The target is an ABC transporter protein from Lactobacillaceae, or possibly one domain of it. Its sequence is: MSVLTVDHLTKSYSRFTLDPVSFNLEAGKIYGLIGSNGAGKSTLLKSILGLVIADSGEVEAFDQPLVEMKSRIGVVLGGIDTYMDKRLSTLTVVTKRFYSNWNQQRFDDLCSRFSLDLSKKPRELSTGMKVKYQLAVAFAHQAELLVLDEPTAGLDLVAHRDLQKQLRRLADEGVTILLATHLVDDLEQCADELLVLSHGTLQAQMSLAEFIATHQTPATPTLTEMLLAMEENDVA

The starting design is a helical minibinder of 79 residues: DNSELVDAFVEMVEEGDRNALLQLITAVQSNGGGFEAILADFADTEEDLARLRAAAARLKRIFRRMQQGDDDEEEEEQQ

Predicted starting complex, target first:
Amino acid sequence: MSVLTVDHLTKSYSRFTLDPVSFNLEAGKIYGLIGSNGAGKSTLLKSILGLVIADSGEVEAFDQPLVEMKSRIGVVLGGIDTYMDKRLSTLTVVTKRFYSNWNQQRFDDLCSRFSLDLSKKPRELSTGMKVKYQLAVAFAHQAELLVLDEPTAGLDLVAHRDLQKQLRRLADEGVTILLATHLVDDLEQCADELLVLSHGTLQAQMSLAEFIATHQTPATPTLTEMLLAMEENDVA
Amino acid sequence: DNSELVDAFVEMVEEGDRNALLQLITAVQSNGGGFEAILADFADTEEDLARLRAAAARLKRIFRRMQQGDDDEEEEEQQ
């Protein structure tokens, strides 16, 4: 079953264009959307989610228009500091009212696994704990697809490794993850497949193993060098 | 306490940054369009119901502007 289908999705701004993008995601895998800052990762994710009006194209999740399936999709768009004066417990009660499929036991289990203290306010959490809270919310409403925008950015080494492990664990449990990152280590540690985005164009989609087999040369012995070479060739 | 929940929702709409509001909008859209009825469950008073309805209307206006605000999105991509 295709979890996500993106078909000729386009978006133009005065100084940036997302060229027609097409791809599919299958269940239970981590897809690493890799590209430098400015490659269009955030524009692509927001256009997929209908948070930005695409110029054209279609997006389906679970074989339905994506905008009708949002209860089955979890989204992490980066740090959220404006909840600062309300406890996580209060934010949770507000948030869960929007999800008819909210499962409190799943929420409690993941909060326990993540050591989340719901009496705290967002300003009292580390960046990594804010991401974990957002993952716990997504797990609670039984999200089958996670769309994550740079969730490991700014984490220290231990928190970074732990979050990568938690994402891998969720995928092993059947969750599909679209992980936007500029960090090659995220791909190496947890991605099953790559989506390479450069200057608004989807350059490649394939398994990590196939990407390495196809692009590794003596001049590009590491994944970092393979990706840098691909971006440099695109800049013509 | 429902009054605290009303305060929390209103503050999320009034004080949220771009990403916080996008997260909130995603949650609201997950309900399939019945969110005003669900927000009414927060409200024990006519005053709180009016506050919720005003905040919901404001959130819809902010969302529409974000969808049409090309310059703001372009600035994020230019980093």
């Amino acid at each position: 079953m295709s979890v996500l289908t993106v078909d000729h999705l386009t978006k133009s701004y005065s100084r940036f264009t997302l060229d027609p993008v097409s791809f599919n995601l299958e269940a239970g895998k981590i897809y690493g959307l890799i590209g430098s800052n400015g490659a269009g990762k955030s524009t692509l994710l927001k256009s997929i989610l209908g948070l930005v009006i695409a110029d054209s194209g279609e997006v389906e999740a679970f074989d339905q228009p994506l905008v009708e399936m949002k209860s089955r999709i979890g989204v992490v768009l980066g740090g959220i500091d404006t909840y600062m004066d309300k406890r996580l417990s209060t934010l949770t009660v507000v948030t869960k009212r929007f999800y008819s499929n909210w499962n409190q036991q799943r929420f409690d289990d993941l909060c326990s696994r993540f050591s989340l203290d719901l009496s705290k306010k967002p300003r009292e959490l580390s960046t990594g704990m804010k991401v974990k809270y957002q993952l716990a919310v997504a797990f609670a409403h039984q999200a089958e697809l996670l769309v994550l925008d740079e969730p490991t950015a700014g984490l220290d080494l231990v928190a970074h490794r732990d979050l990568q492990k938690q994402l891998r664990r969720l995928a092993d449990e059947g969750v599909t993850i679209l992980l936007a990152t500029h960090l090659v280590d995220d791909l190496e540690q947890c991605a099953d497949e790559l989506l390479v985005l450069s200057h608004g164009t989807l350059q490649a989609q394939m398994s990590l193993a196939e990407f390495i087999a196809t692009h590794q040369t003596p001049a590009t012995p590491t994944l970092t060098e393979m990706l840098l070479a691909m971006e440099e060739n695109d800049v013509a | 306490d429902n009054s605290e929940l009303v305060d929390a929702f209103v503050e999320m709409v009034e004080e949220g940054d771009r990403n916080a509001l996008l997260q909130l909008i995603t949650a609201v859209q997950s309900n399939g369009g019945g969110f005003e009825a669900i927000l009414a469950d927060f409200a024990d008073t006519e005053e709180d119901l009016a506050r919720l309805r005003a905040a919901a209307a404001r959130l819809k206006r902010i969302f529409r502007r974000m969808q049409q605000g090309d310059d703001d999105e372009e600035e994020e991509e230019q980093q």

The site on the target runs from a helix bearing V94, R97 and F98, across a strand containing V75 and L77, to L51, K46 and the loops around R15 and G38. All structures and binding changes here are computational predictions, not observations. Each design is made from and compared with the best so far, called the reference. Mutated residues belong to the binder, and their contact partners to the target.

How does L22E+A27H compare with the starting design? In binder helix 2, L22 lies against target K46, L51 and L77, and A27 against F98 and Y99.

It is predicted to outperform the start and becomes the reference. E22 leaves L77 but forms a salt bridge with K46, while H27 touches T95 and hydrogen-bonds to Y99. Both plausibly satisfy polar groups that their predecessors could not, though neither is tested alone.

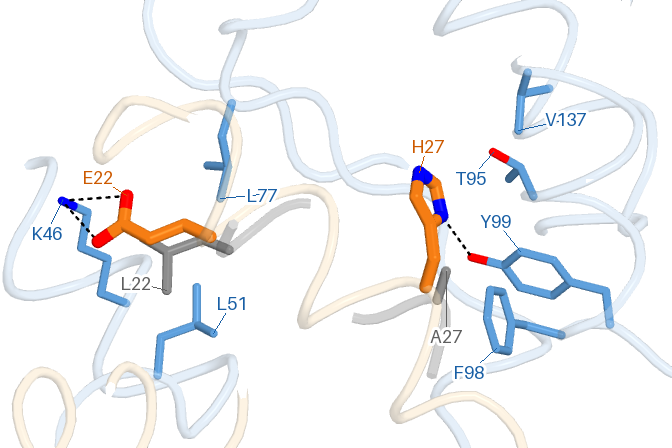
L22E+A27H near target K46, L51, T95 and Y99, with old side chains gray, new ones orange and target residues blue. Throughout, dashed lines are the polar contacts of just the one model drawn; some don't hold up in repeat predictions, and the text doesn't count them.

Is G16T+Q23I+Q29D+Q68E an upgrade? Q23 hydrogen-bonds to target Q134 and the V75 and L77 backbone, and Q29 to K70. G16 and Q68 only graze the target.

No, a large predicted downgrade. D29 gains a salt bridge with K70, but I23 makes little contact, and T16 and E68 nothing lasting. Losing the glutamine's hydrogen bonds at position 23 without gaining packing is a likely cost.

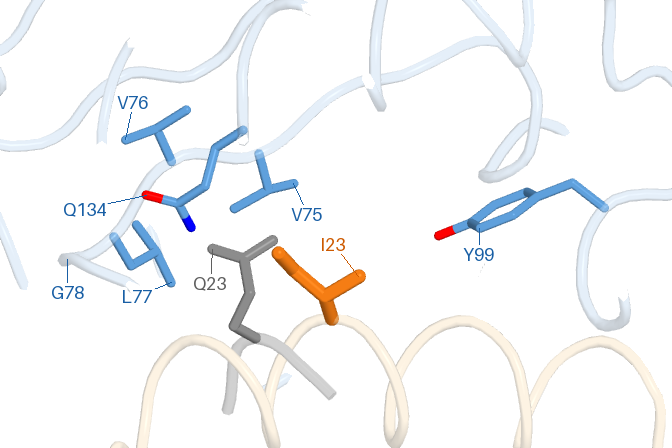
Q23I near target V75, L77 and Q134.

Does binding go up, down or stay flat after H27M+I38Y? H27 hydrogen-bonds to target Y99, and I38, in helix 3, rests on R97 and F98.

Down, in the prediction. M27 touches T95, F98 and Y99, while Y38 keeps its neighbours and bonds to the F98 backbone. The lost hydrogen bond to Y99 may outweigh these gains.

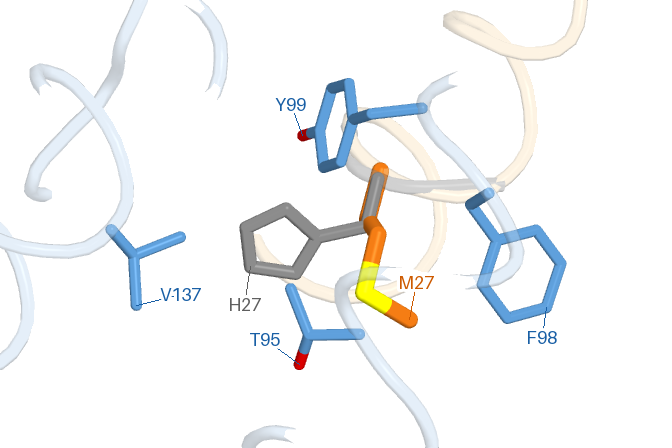
H27M near target T95, F98 and Y99.

Is N19Q+Q67L+E73D+E75F worth making? N19 skims target residues 77–79, and Q67, in helix 4, bonds to the backbone of G50, L51 and I53. In helix 5, E73 and E75 form salt bridges with K46 and R15, respectively.

Not for binding; little change is expected. Q19 bonds to the L77 and G79 backbone, L67 lies along residues 51–53, and F75 meets R15 and F16, while D73 disengages. The new contacts may offset the lost salt bridges.

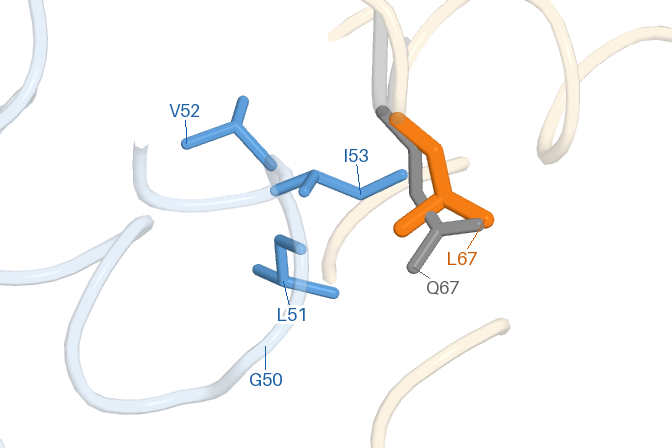
Q67L beside target G50, L51, V52 and I53.

Is Q23H+I25M+T26V+S30T likely to harm binding? Along helix 2, Q23 bonds to target V75, L77 and Q134, I25 and T26 touch L51, and S30 sits against S71 and Y99.

Yes, it is predicted to be harmful. H23 keeps the bonds to L77 and Q134 but not V75, and M25 slips off L51, whereas V26 and T30 preserve the earlier contacts. A looser fit at positions 23 and 25 could be responsible.

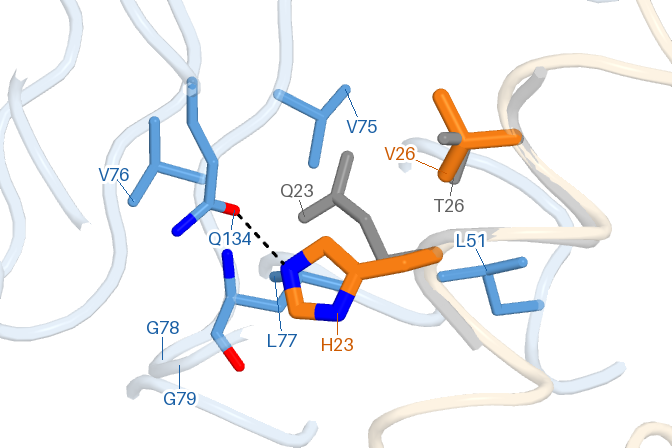
Q23H+T26V near target L51, V75, L77 and Q134.

What consequence does F9I+D17M+F42R+Q67Y have for binding? F9, in helix 1, contacts target V94 and F98, and F42, in helix 3, contacts V94 and R97. Loop residue D17 touches T82, and Q67 bonds to the loop around L51.

Predicted binding becomes far weaker. The binder cannot be placed reliably, so its new contacts are unknown. One possibility is that removing both aromatic rings, and bringing a positive charge near target R97, spoils the hydrophobic patch around V94.

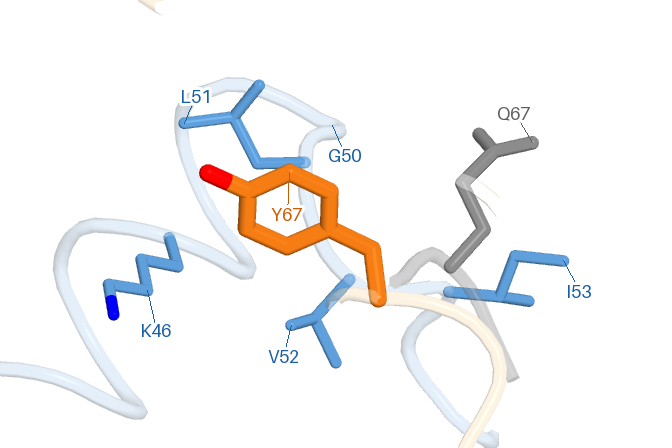
Q67Y, laid onto the earlier design's pose, near target G50, L51 and I53.

How does A8W+A20N+D41Y+E73W fare against the reference? A8 touches target K86, A20 meets G79 and Y83, D41 grazes R97, and E73 contacts Y13 and pairs with K46.

It is predicted to underperform. W8 spreads over M84, K86, L91 and V94, N20 bonds to the D81 backbone, Y41 leans on R97, and W73 shifts to R15. However, binder F9 loses target V94 and F98, which, with the missing salt bridge, may cost more than the bulk adds.

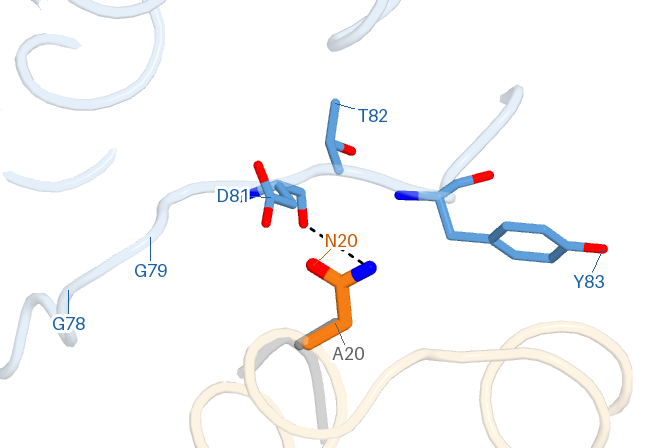
A20N near target G79, D81 and Y83.

Is N19S+E77V an upgrade? N19 lies loosely by target L77, while E77, in helix 5, bonds to the backbone of G38 and G40.

No, more of a sidegrade in the prediction. S19 stays marginal, and V77 gives up those bonds and merely brushes F16. This suggests that the contacts of position 77 contribute little.

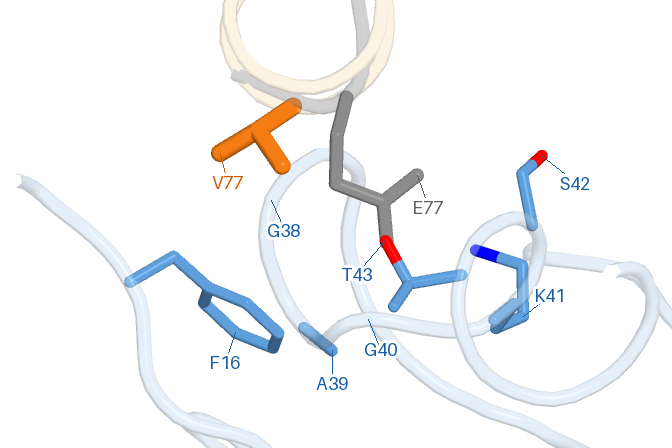
E77V near target F16, G38, G40 and S42.

Up, down or flat: where does Q23F+I38K take binding? Q23 bonds to target V75, L77 and Q134, and I38 covers R97 and F98.

Sharply down, as modelled. Both new side chains make only faint contact, and binder I25 loses target L51. The rigid ring probably fits poorly where glutamine made hydrogen bonds, and lysine may be unwelcome beside the positive R97.

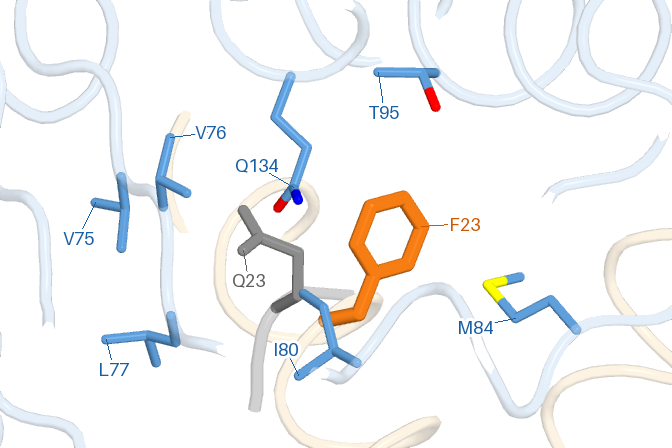
Q23F near target V75, I80, T95 and Q134.

Would L5V+E15R+I38M+F42W be worthwhile? In helix 1, L5 touches target V93 and E15 skims T82 and Y83. I38 and F42 together cover V94, R97 and F98.

Not for binding, which is expected to stay about the same. V5 reaches R97, R15 engages Y83, and W42 lies on R97 and F98, while M38 loosens. Contacts seem to be redistributed, with an aromatic ring still on the patch.

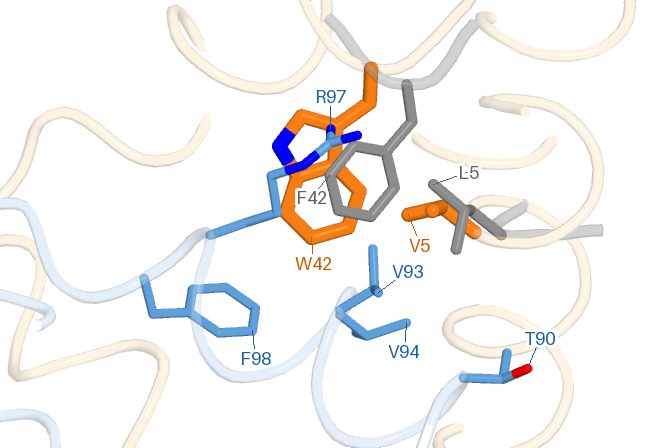
L5V+F42W near target V93, V94, R97 and F98.

Is A20I+D41N+E73F+E77Q likely to hurt? A20 meets target G79 and Y83, D41 grazes R97, E73 pairs with K46, and E77 bonds to G38 and G40.

Yes, weaker binding is predicted. I20 moves to I80 and M84, F73 turns to R15 and F16, and N41 and Q77 hardly engage. Binder E11 also loses its salt bridge with target K86. The losses may add up, since other designs tolerate changes at 73 or 77.

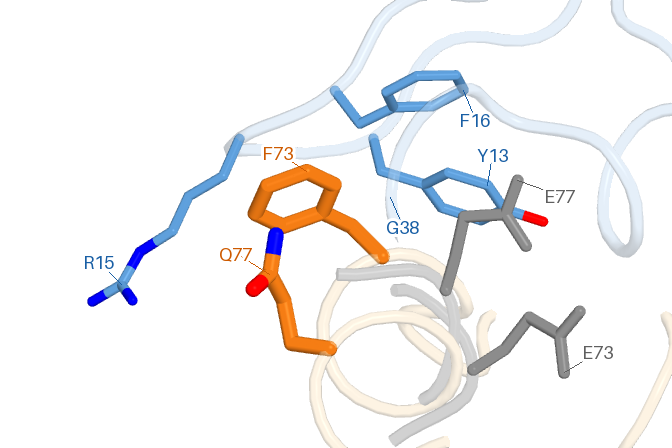
E73F+E77Q near target Y13, R15, F16 and G38, with the old binder laid onto the new pose.

What does A8Y+R18E+A20E+L39V do to binding? A8 touches target K86, R18 sits near the like-charged K46, A20 meets G79 and Y83, and L39 rests on F98.

Modelled binding becomes weaker. Y8 adds packing and E20 bonds to D81 and T82, but E18 and V39 find no stable partner. Lost hydrophobic contact, including that of binder M12 with target L91, may outweigh any relief of repulsion.

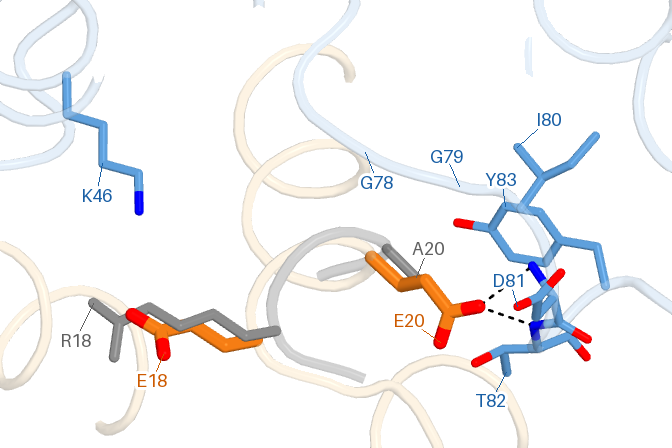
R18E+A20E near target K46, D81, T82 and Y83.

How does F42L+M66I+E74R+E77M compare with the reference? F42 contacts target V94 and R97, M66 grazes L51, E74 bonds to S14 and R15, and E77 to G38 and G40.

It is predicted to roughly match it. L42 keeps R97, I66 stays peripheral, R74 disengages, and M77 settles on R15 and F16. The acidic end of the binder appears adaptable, as its D72 picks up a salt bridge with target K46.

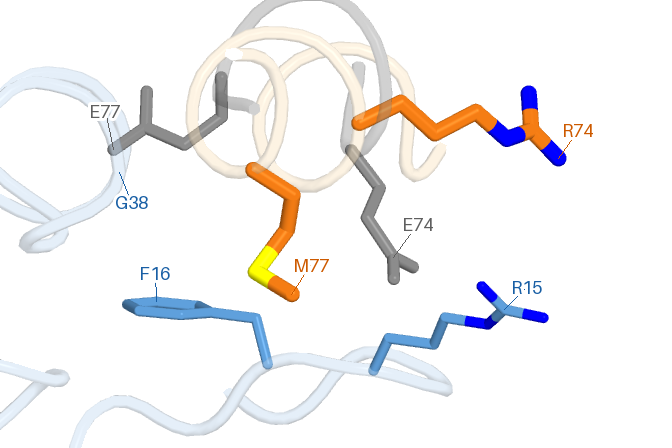
E74R+E77M near target R15, F16 and G38, with the old binder laid onto the new pose.

Is N19R+Q23L+T26L+S30A an upgrade? N19 skims target residues 77–79, Q23 bonds to V75, L77 and Q134, T26 touches L51 and V75, and S30 meets S71 and Y99.

Yes, a predicted upgrade, and it becomes the reference. R19 forms a salt bridge with D149 and bonds to the G78 backbone, despite lying near K46. L23 nestles against V75 and Q134, L26 extends to L49, and A30 makes a backbone bond with S71. Unlike isoleucine or phenylalanine, leucine at 23 seems to replace hydrogen bonds with real packing, although no single mutation can be credited.

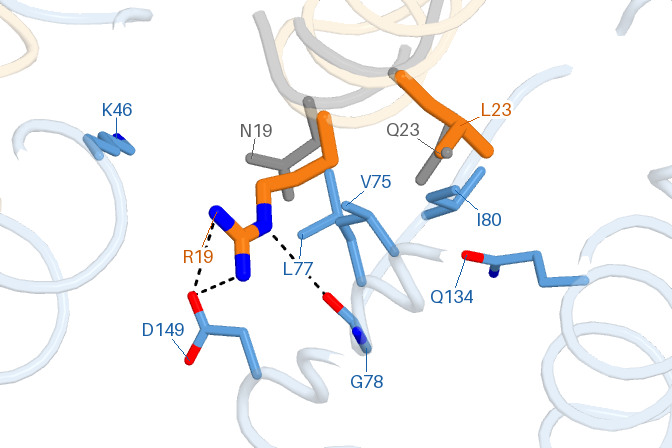
N19R+Q23L near target V75, G78, Q134 and D149.

Is binding up, down or flat after E15K+A20S? In the new reference, the E15 backbone bonds to target T82, and A20 grazes I80.

Flat, by prediction, so the reference stands. K15 keeps the backbone bond and adds a salt bridge with D85, while S20 remains marginal. The contacts do not explain why the new charge pair brings no gain.

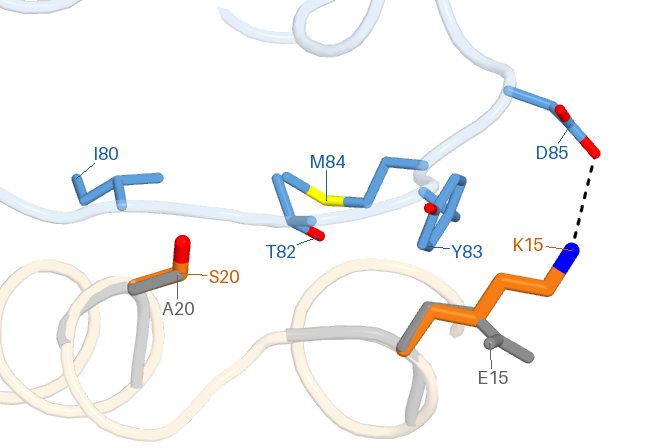
E15K+A20S near target I80, T82 and D85.

The best design overall carries N19R+L22E+Q23L+T26L+A27H+S30A. It is predicted to bind better than the start, with a confidently modelled interface: DNSELVDAFVEMVEEGDRRALELLILHVQANGGGFEAILADFADTEEDLARLRAAAARLKRIFRRMQQGDDDEEEEEQQ

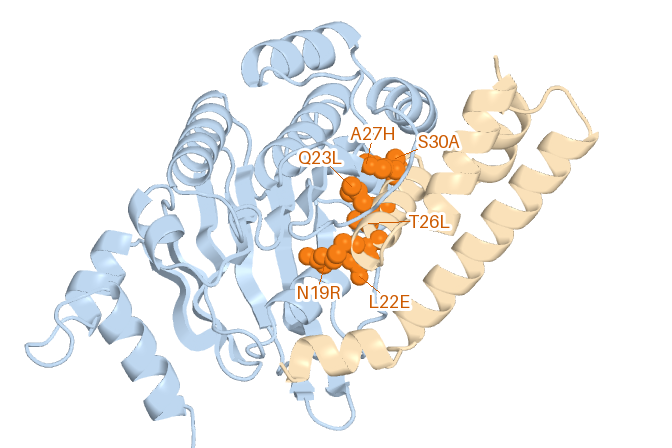
The final complex, with the target pale blue, the binder pale orange and side chains that differ from the start as orange spheres.

What, then, does this target want? The predictions favor a binder whose helix 2, home to every retained mutation, matches the surface beneath it. That means arginine at 19 for target D149, glutamate at 22 for K46, leucines at 23 and 26 around V75, histidine at 27 to bond with Y99, and a small residue at 30 by S71. These preferences are established in groups, not one by one.

The predictions also favor keeping hydrophobic binder residues F9, M12, I38, L39 and F42 over target V94, R97 and F98, though leucine or tryptophan is tolerated at 42 and methionine at 38. Binder positions 74, 75 and 77 are more forgiving. Choices to avoid, each seen only alongside other mutations, include isoleucine, phenylalanine or histidine at 23, methionine at 27, positive charges at 38 or 42, and bulky aromatics at 8 or 73.